The starting design is a nanobody directed at the flagellar protein FliT from Pantoea. It cannot be placed on the target with any confidence, so it has no dependable contacts. Every structure and binding outcome described here is computed, and none has been measured.

Target sequence: MHSQQVSINVYALAIRKLAAAHQTGEDLSDVKHQVDAVIQAMKEEMAVDKMVQIEMWGELLTILDSCSRNTAHPSWITVINHARYRVKSRKNTAVQYYRQISA

Starting nanobody: QVQLQESGGGLVQAGGSLRLSCAGSGRISNTVRMAWFRQAPGKEREFVSSIFPTINLTVYRDSVKGRFTIARDNAANAVYLQMNSLKPEDTAVYYCAAFISSSSRLYWGQGTQVTVSS

This is the structural model for those sequences.
């Protein structure tokens, strides 16, 4: 049973819109910060249940993996891969936290 | 350096309306995300609504969807939360928050009290 507050697809859409808006030659640091803001918003908007958080991070990562495989635009791939890296880091942190409280 | 100040809170009867404002000072021109959160006594702070201005995306928690509207006024360096059909369960201190792209930190206002009487 996933969080009922906000759909994961909203965050995936936000990341895709940021990737599509990024133009070749633009400074990547700005779009990376905007991706980080989307990922932070998802963290803040999640339910407090930590097992649900792990599932939600995993679900977003699956969507982003598919986006990365299915896009032909190199500039979009760079932005999507940054998002994948950040989501993976969030998932790993959540898993480590649950391992700590389960021991 | 960013400073946020909320206003527009108060006492209102159930079914009524309020409009909250959040004015920013400092360098908020690079704002990536503006958001409203709320905290009732004895409860954890919870998300209410957010706006991502560069991609024109608004997000609402399900319990306020259709009743609350978030909007940004770029010229006034402000974000607003229009709250309609207010219920006693909306009673809380409402906080404005901003994520600025030139900084990796989240900036918080001091809060404004909203009280909805039955």
């Amino acid at each position: 049973m996933h969080s009922q507050q906000v759909s994961i697809n909203v965050y995936a859409l936000a990341i895709r819109k940021l990737a599509a808006a990024h133009q070749t030659g633009e400074d990547l640091s700005d779009v990376k910060h905007q991706v980080d803001a989307v990922i932070q918003a998802m963290k803040e908007e999640m339910a407090v249940d930590k097992m649900v958080q792990i599932e939600m991070w995993g679900e977003l990562l699956t969507i982003l993996d598919s986006c990365s495989r299915n896009t032909a635009h190199p500039s979009w791939i760079t932005v999507i891969n940054h998002a994948r890296y950040r989501v993976k880091s969030r998932k790993n942190t959540a898993v480590q936290y649950y391992r700590q409280i389960s021991a | 350096q960013v400073q946020l100040q909320e206003s527009g809170g108060g006492l209102v009867q159930a079914g009524g309306s309020l409009r909250l404002s959040c004015a920013g000072s400092g360098r908020i021109s690079n704002t990536v995300r503006m958001a409203w959160f709320r905290q009732a006594p004895g409860k954890e702070r919870e998300f209410v609504s957010s706006i991502f201005p560069t991609i024109n995306l608004t997000v609402y928690r399900d319990s306020v969807k259709g009743r609350f509207t978030i909007a940004r006024d770029n010229a006034a360096n402000a974000v607003y939360l229009q709250m309609n059909s207010l219920k006693p369960e909306d009673t809380a201190v409402y906080y404005c928050a901003a994520f600025i792209s030139s900084s990796s930190r989240l900036y918080w206002g001091q809060g404004t009290q909203v009280t909805v009487s039955s």

Residues are numbered sequentially along each chain, without an antibody numbering scheme. Each trial mutates the incumbent, the best nanobody so far, and is compared with it.

## Trial 1: F52G, I55L and L106I

F52G and I55L in CDR2 are combined with L106I in CDR3, all at positions without known contacts. The combination is predicted to be deleterious and is not kept. Its placement remains uncertain, and the effects of removing an aromatic ring and reshaping two aliphatic side chains cannot be separated.

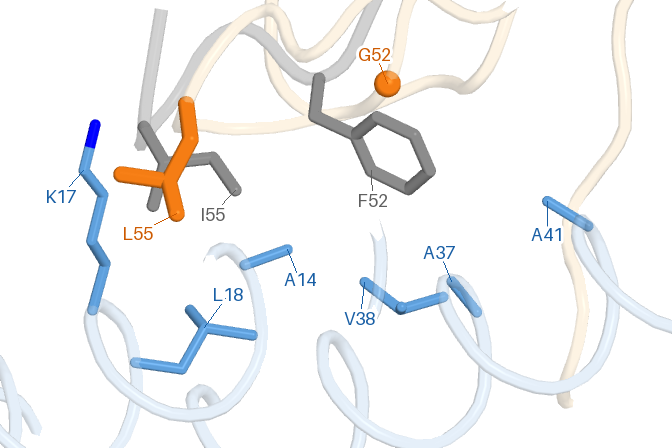
I55L and F52G with target A14, K17, L18, A37, V38 and A41, showing old side chains in gray, new ones in orange and target residues in blue. These views use one predicted model apiece and draw its polar contacts as dashes; the text counts only contacts that most of the models share.

## Trial 2: R33V

R33V replaces a long, positively charged CDR1 residue, which has no established partner, with a small hydrophobic one. The variant ranks lower, and the starting design stays. Neither has a reliable binding mode, so contacts offer no explanation.

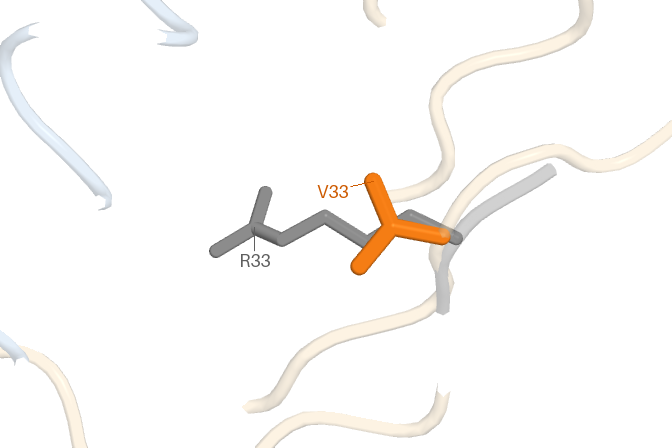
R33V, with the old binder laid onto the new pose and no target residue near enough to draw.

## Trial 3: F52V

F52V trades the CDR2 phenylalanine, still without a defined partner, for valine. Predicted binding is weaker, and the mutation is dropped. The complex is again unresolved. Both trials that shrink this residue rank lower, which tentatively suggests that its bulk is useful.

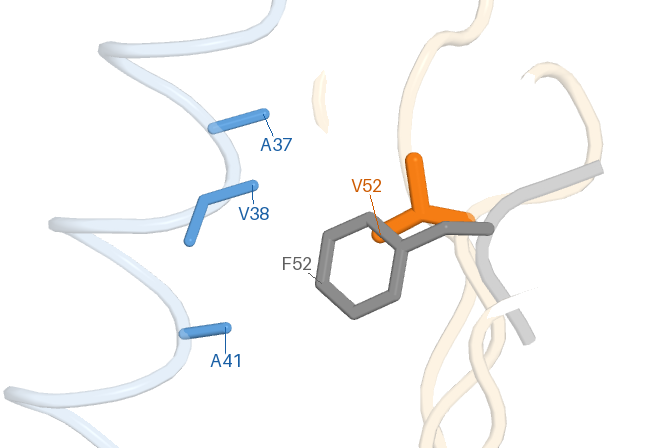
F52V with target A37, V38 and A41.

## Trial 4: V32L, T54K and F99L

Each loop receives a mutation: V32L in CDR1, T54K in CDR2 and F99L in CDR3. None of the old residues has a dependable contact. Together the changes are predicted to be strongly beneficial, and all three enter the new incumbent.

A defined pose now emerges. Binder L32 and L99 both rest against A37 on a target helix, while K54 only grazes target Q34. Alanine leaves room on a helix surface for a partner's side chains, and the leucines may fit that space well. This trial alone cannot divide the credit.

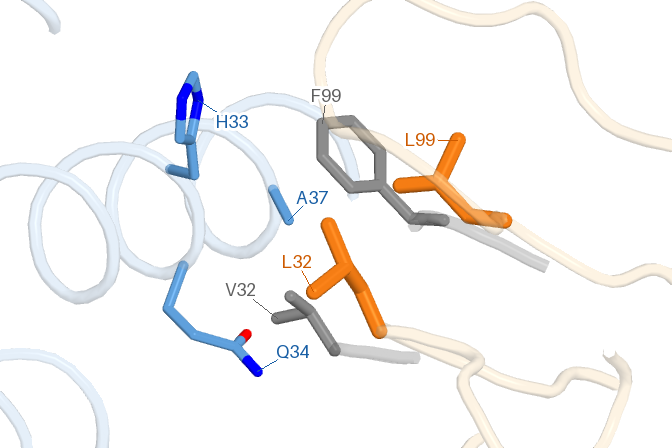
F99L and V32L with target H33, Q34 and A37.

## Trial 5: L99F

L99F restores the original CDR3 phenylalanine in place of the leucine touching target A37. The reversion is expected to hurt, so L99 stays. The pose shifts, with F99 lying against target E45 and binder R33 reaching target V10. This isolates a contribution from L99, probably because leucine fits beside A37 better than a larger, rigid ring does.

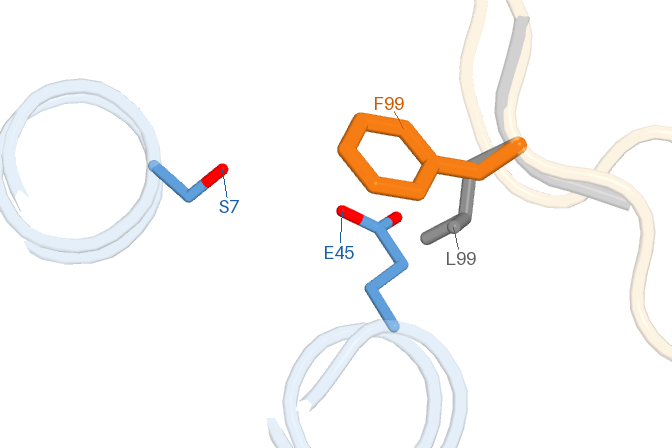
L99F with target S7 and E45, the old binder laid onto the new pose.

## Trial 6: I55D

I55D puts a negative charge in CDR2, where isoleucine contacts target A14 and L18 and its backbone hydrogen-bonds to target K17. Predicted binding is much weaker, and I55 is retained. The variant can no longer be placed reliably. Despite the nearby lysine, this site appears to need a nonpolar side chain, since a carboxylate is costly to bury against alanine and leucine.

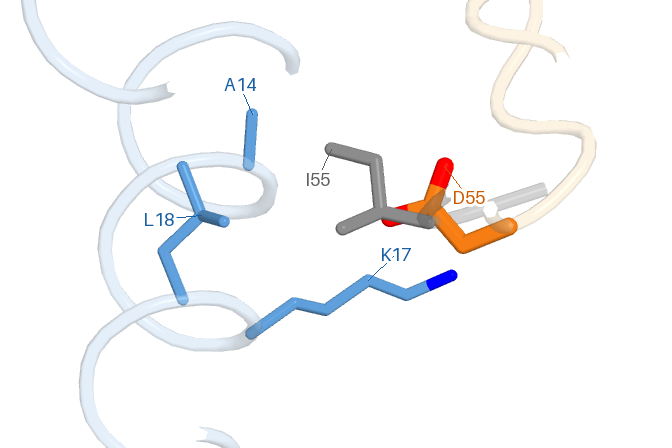
I55D with target A14, K17 and L18, the variant laid onto the earlier design's pose.

## Trial 7: F52L

F52L alters the CDR2 residue whose ring lies over target V38 and A41. It ranks far lower and is discarded. L52 touches target A37 and V38 in a shifted pose, where binder framework F37 meets target E44 and binder L57 loses target A14. Hydrophobicity alone seems insufficient here, and the broad ring may hold the binder in register.

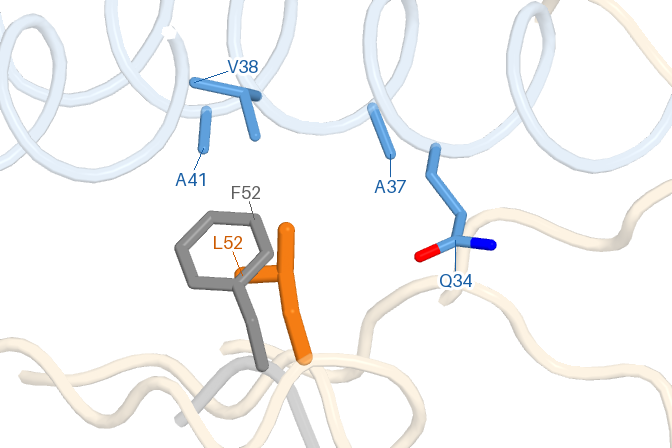
F52L with target Q34, A37, V38 and A41.

## Trial 8: R33S

In the incumbent, CDR1 R33 lies along target A41 and E45 and forms salt bridges with target E44 and E45. R33S is expected to reduce affinity sharply and is not adopted. No dependable pose remains. Serine has neither the reach nor the charge to pair with the glutamates, which suggests that arginine anchors this end of the interface.

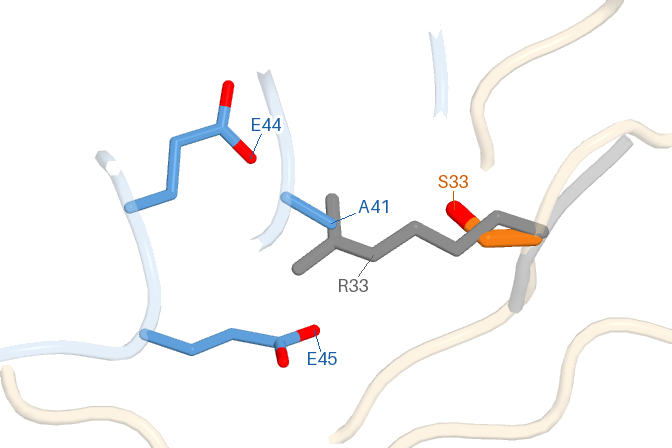
R33S with target A41, E44 and E45, the variant laid onto the earlier design's pose.

## Trial 9: V59M

V59M lengthens a CDR2 side chain that sits against target V10. The change is predicted to be strongly deleterious, leaving the incumbent in place. The binding mode becomes uncertain. Methionine is also nonpolar, so the likelier problem is shape, with too little room for a longer chain.

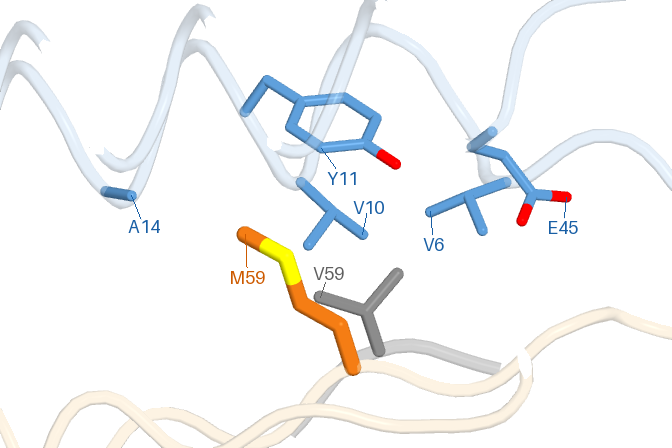
V59M with target V6, V10, Y11, A14 and E45.

## Trial 10: L32D, T58V and V59T

L32D changes the CDR1 contact with target A37. In CDR2, T58V changes a residue that only brushes target V10, and V59T one that rests against it. The variant ranks far lower and is set aside. It has no well-defined placement. Adding a charge and a hydroxyl at nonpolar contacts is a plausible cause, although no mutation is isolated.

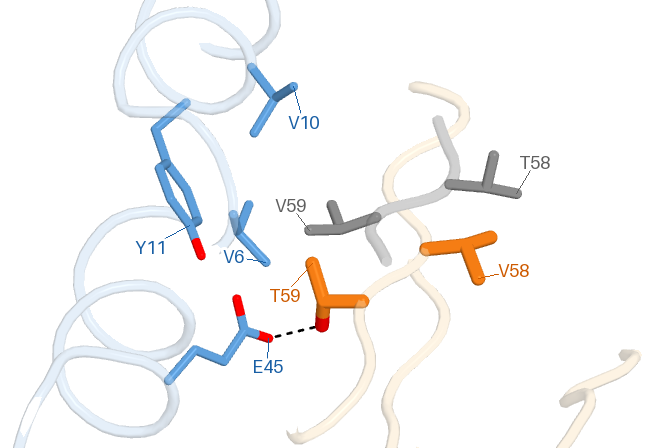
V59T and T58V with target V6, V10, Y11 and E45.

## Trial 11: L106R

L106R introduces a positive charge in CDR3, where leucine makes only marginal contact with target E44. The mutation is expected to enhance affinity and joins the incumbent. R106 lies against E44 and forms a salt bridge with it, while binder L57 gains target L13. Arginine probably suits this acidic patch because it supplies both reach and complementary charge.

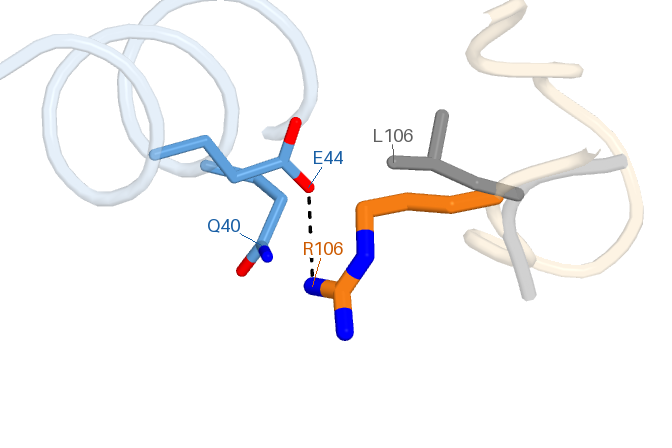
L106R with target Q40 and E44.

## Trial 12: L32M

L32M exchanges the branched CDR1 side chain on target A37 for a flexible, unbranched one. Predicted binding is far weaker, so L32 remains. M32 finds no stable partner. Binder L57 loses target L13, and a new salt bridge from binder K54 to target D30 does not compensate. The shape of leucine seems to matter as well as its nonpolar character.

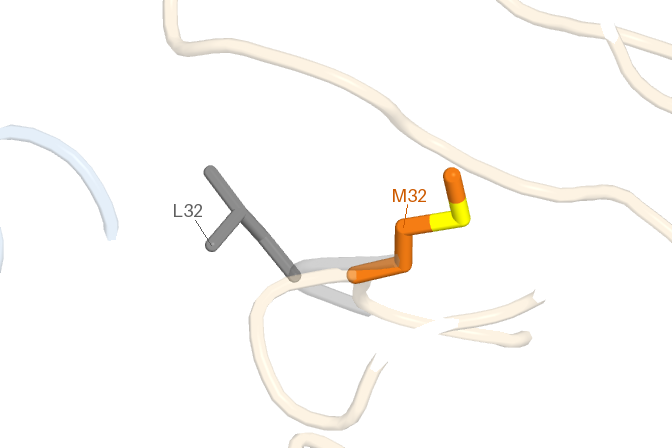
L32M, with the old binder laid onto the new pose and no target residue within drawing range.

## Trial 13: I55V, L99N and S101D

I55V shortens the CDR2 residue that touches target A14 and L18 and has a backbone hydrogen bond to K17. In CDR3, L99N replaces a contact with target A37, and S101D a glancing one with target H33. The set is expected to hurt substantially and is not carried forward.

V55 touches target K17 and L18 but lacks the A14 contact and the hydrogen bond. N99 has no consistent partner, and D101 still only skims H33. Binder L32 and K54 gain target Q34, and K54 pairs with target E26, but binder L57 loses target V10 and binder D62 loses its backbone bond to target Q5. Poorer nonpolar packing may be responsible, though no single mutation can be blamed.

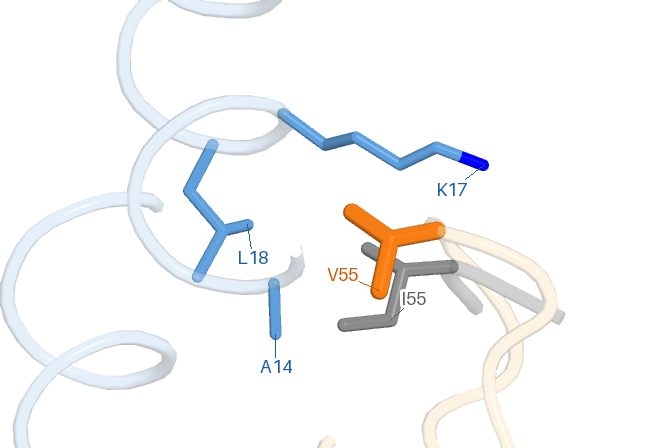
I55V with target A14, K17 and L18.

## Trial 14: R33P, L57Q and S101N

R33P removes the CDR1 arginine that touches target A41 and pairs with E44 and E45. L57Q replaces a CDR2 leucine spanning target V10, L13 and A14, and S101N alters the light CDR3 contact with target H33. The variant ranks far below the incumbent, which stands.

In a shifted pose, P33 meets target Q34 and A37, Q57 hydrogen-bonds to target K17, and N101 stays marginal. Some contacts appear elsewhere, but binder L32, F47 and S50 lose target A37, V6 and E45, respectively. The new interactions probably cannot replace the lost salt bridges and nonpolar packing.

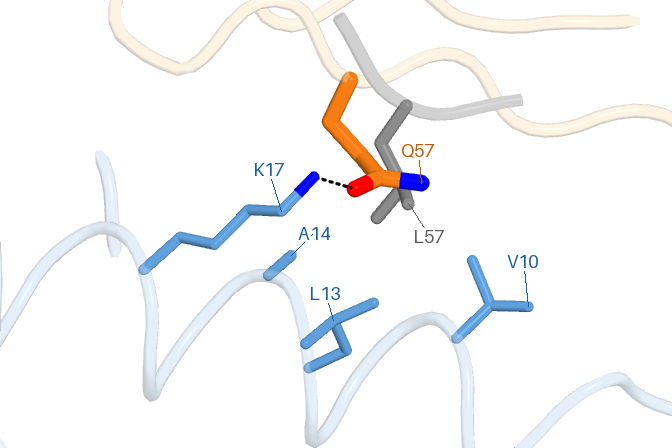
L57Q with target V10, L13, A14 and K17.

## Trial 15: R106W

R106W substitutes a large, neutral aromatic residue for the CDR3 arginine paired with target E44. A large loss of affinity is predicted, and R106 is kept. W106 touches and hydrogen-bonds to target E45, but the pose moves, again separating binder L32, F47 and S50 from their partners. Together with trial 11, this suggests that positive charge matters more here than bulk.

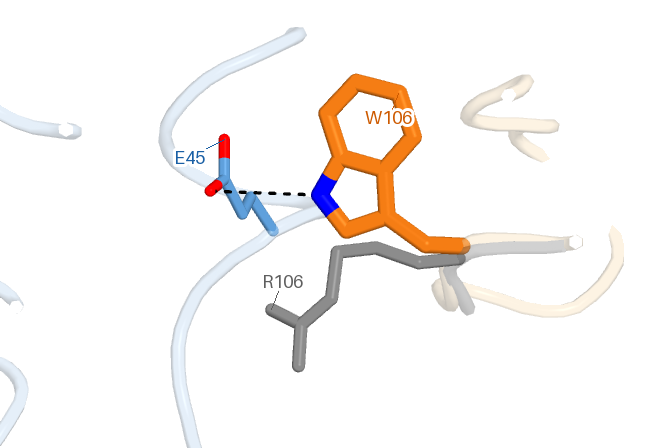
R106W with target E45, the old binder laid onto the new pose.

## Trial 16: S101T

S101T adds a methyl group to a CDR3 serine that scarcely reaches target H33. It is predicted to be strongly deleterious and is left out. T101 has no persistent target contact, while binder K54 gains target Q34. These small changes do not explain so large an effect. Branching near the backbone might disturb the loop, but that is conjecture.

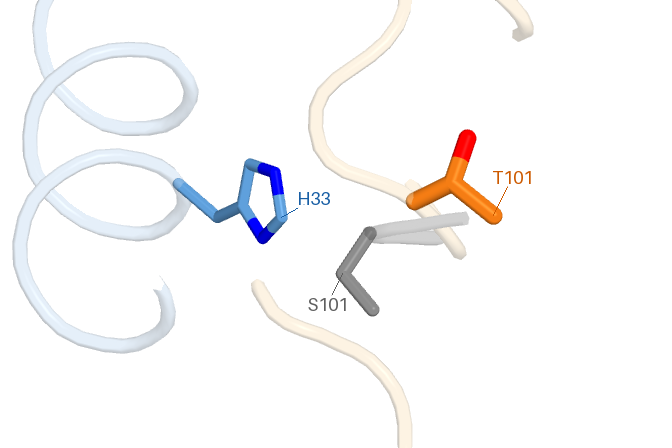
S101T with target H33.

## Trial 17: S50K, S102L and R106Y

S50K replaces a CDR2 serine that hydrogen-bonds to target E45. In CDR3, S102L changes a residue whose backbone bonds to target H33, and R106Y replaces the partner of target E44. Predicted binding is much weaker, and none is retained. The pose is no longer trustworthy. Losing the R106 salt bridge and crowding the serine sites could each contribute.

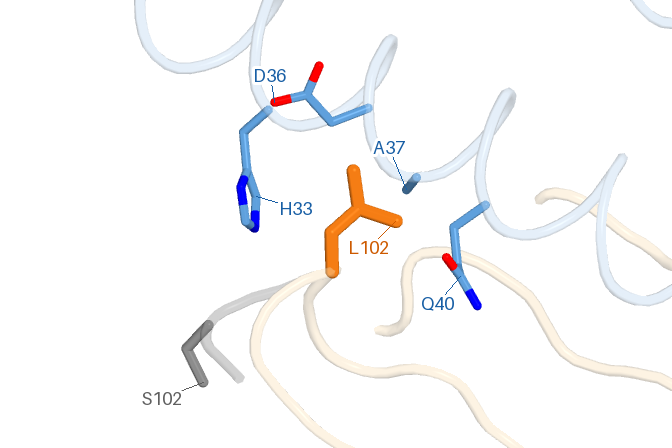
S102L with target H33, D36, A37 and Q40, the variant laid onto the earlier design's pose.

## Trial 18: L57P, T58F and V59P

L57P, T58F and V59P rewrite a stretch of CDR2. Binder L57 covers target V10, L13 and A14, T58 grazes V10, and V59 contacts V6 and V10. This variant ranks far lower, so the incumbent is unchanged. No reliable complex is modelled. Proline restricts the backbone and lacks an amide hydrogen, so the pair may distort the segment that presents these side chains, though T58F could also contribute.

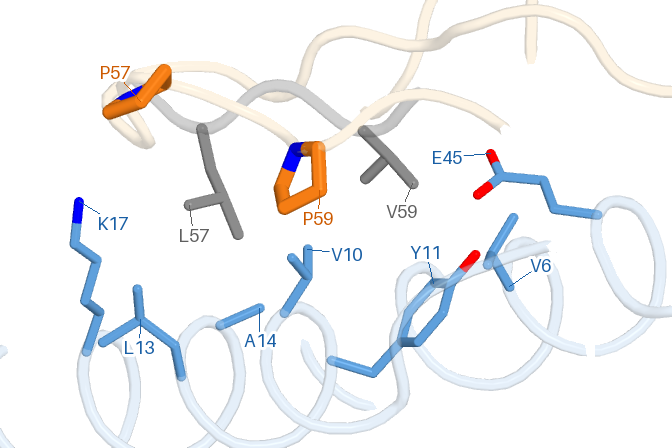
V59P and L57P with target V6, V10, Y11, L13, A14, K17 and E45, the variant laid onto the earlier design's pose.

## Trial 19: I55L

I55L moves the branch point of the CDR2 side chain that touches target A14 and L18, at the position whose backbone bonds to target K17. The mutation is expected to help and is carried forward.

L55 keeps these interactions and also packs against K17. Binder L32 gains target V38, V59 gains target Y11, and D62 gains a hydrogen bond to target S3. Leucine may seat the loop more snugly on the helix. The same mutation ranked lower in trial 1, but there it came with F52G and L106I in a design that had no defined pose.

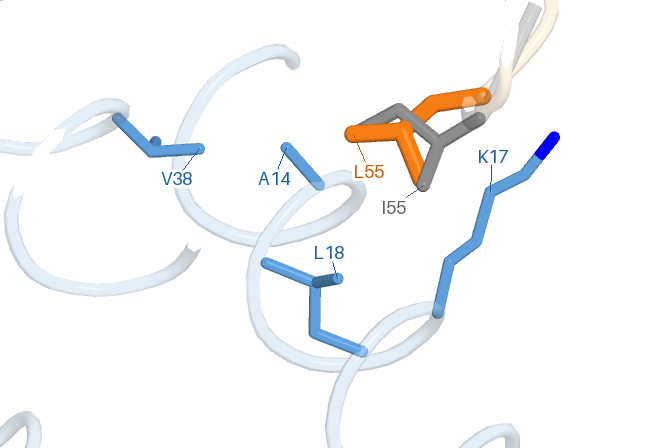
I55L with target A14, K17, L18 and V38.

## The resulting design

The best design overall carries V32L, T54K, I55L, F99L and L106R. It ranks far higher than the start, and its interface is predicted with confidence.

Final nanobody: QVQLQESGGGLVQAGGSLRLSCAGSGRISNTLRMAWFRQAPGKEREFVSSIFPKLNLTVYRDSVKGRFTIARDNAANAVYLQMNSLKPEDTAVYYCAALISSSSRRYWGQGTQVTVSS

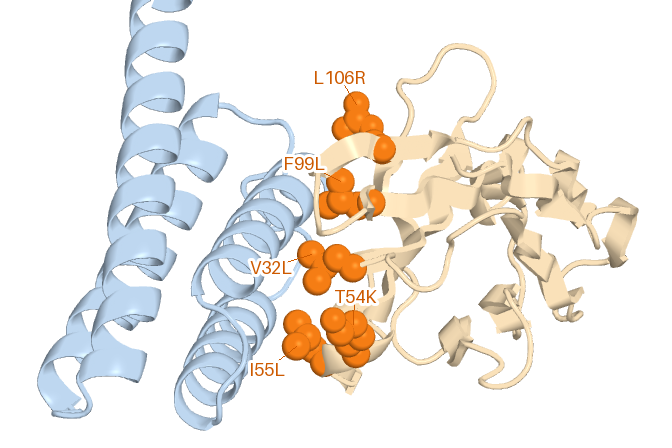
The whole final complex, with the target in pale blue, the binder in pale orange and side chains that differ from the start as orange spheres.

## What the predictions favor against FliT

The predictions favor closely fitted nonpolar side chains across two helical stretches of the target. Binder L55, L57 and V59 cover the stretch containing target V10, Y11, L13, A14, K17 and L18. Binder L32, F52 and L99 cover target A37, V38 and A41. Single mutations support leucine at 32, 55 and 99, phenylalanine at 52 and compact valine at 59. Leucine at 57 is supported only by its contacts and by combined changes.

The target's E44 and E45 call for positive charge, supplied by binder R33 and R106, with binder S50 adding a hydrogen bond to E45. Framework F47, R61 and D62 extend the interface to the target's N-terminal loop, but are not varied. Binder K54 is carried along without evidence of a benefit of its own.

The predictions argue against placing charged or polar groups on the nonpolar patches, removing either arginine, or putting prolines at binder positions 57 and 59. Even conservative changes such as L32M, F52L, V59M and S101T rank far lower, so shape needs as much care as chemical class. New contacts are a poor guide when they come with a shifted pose and the loss of established ones.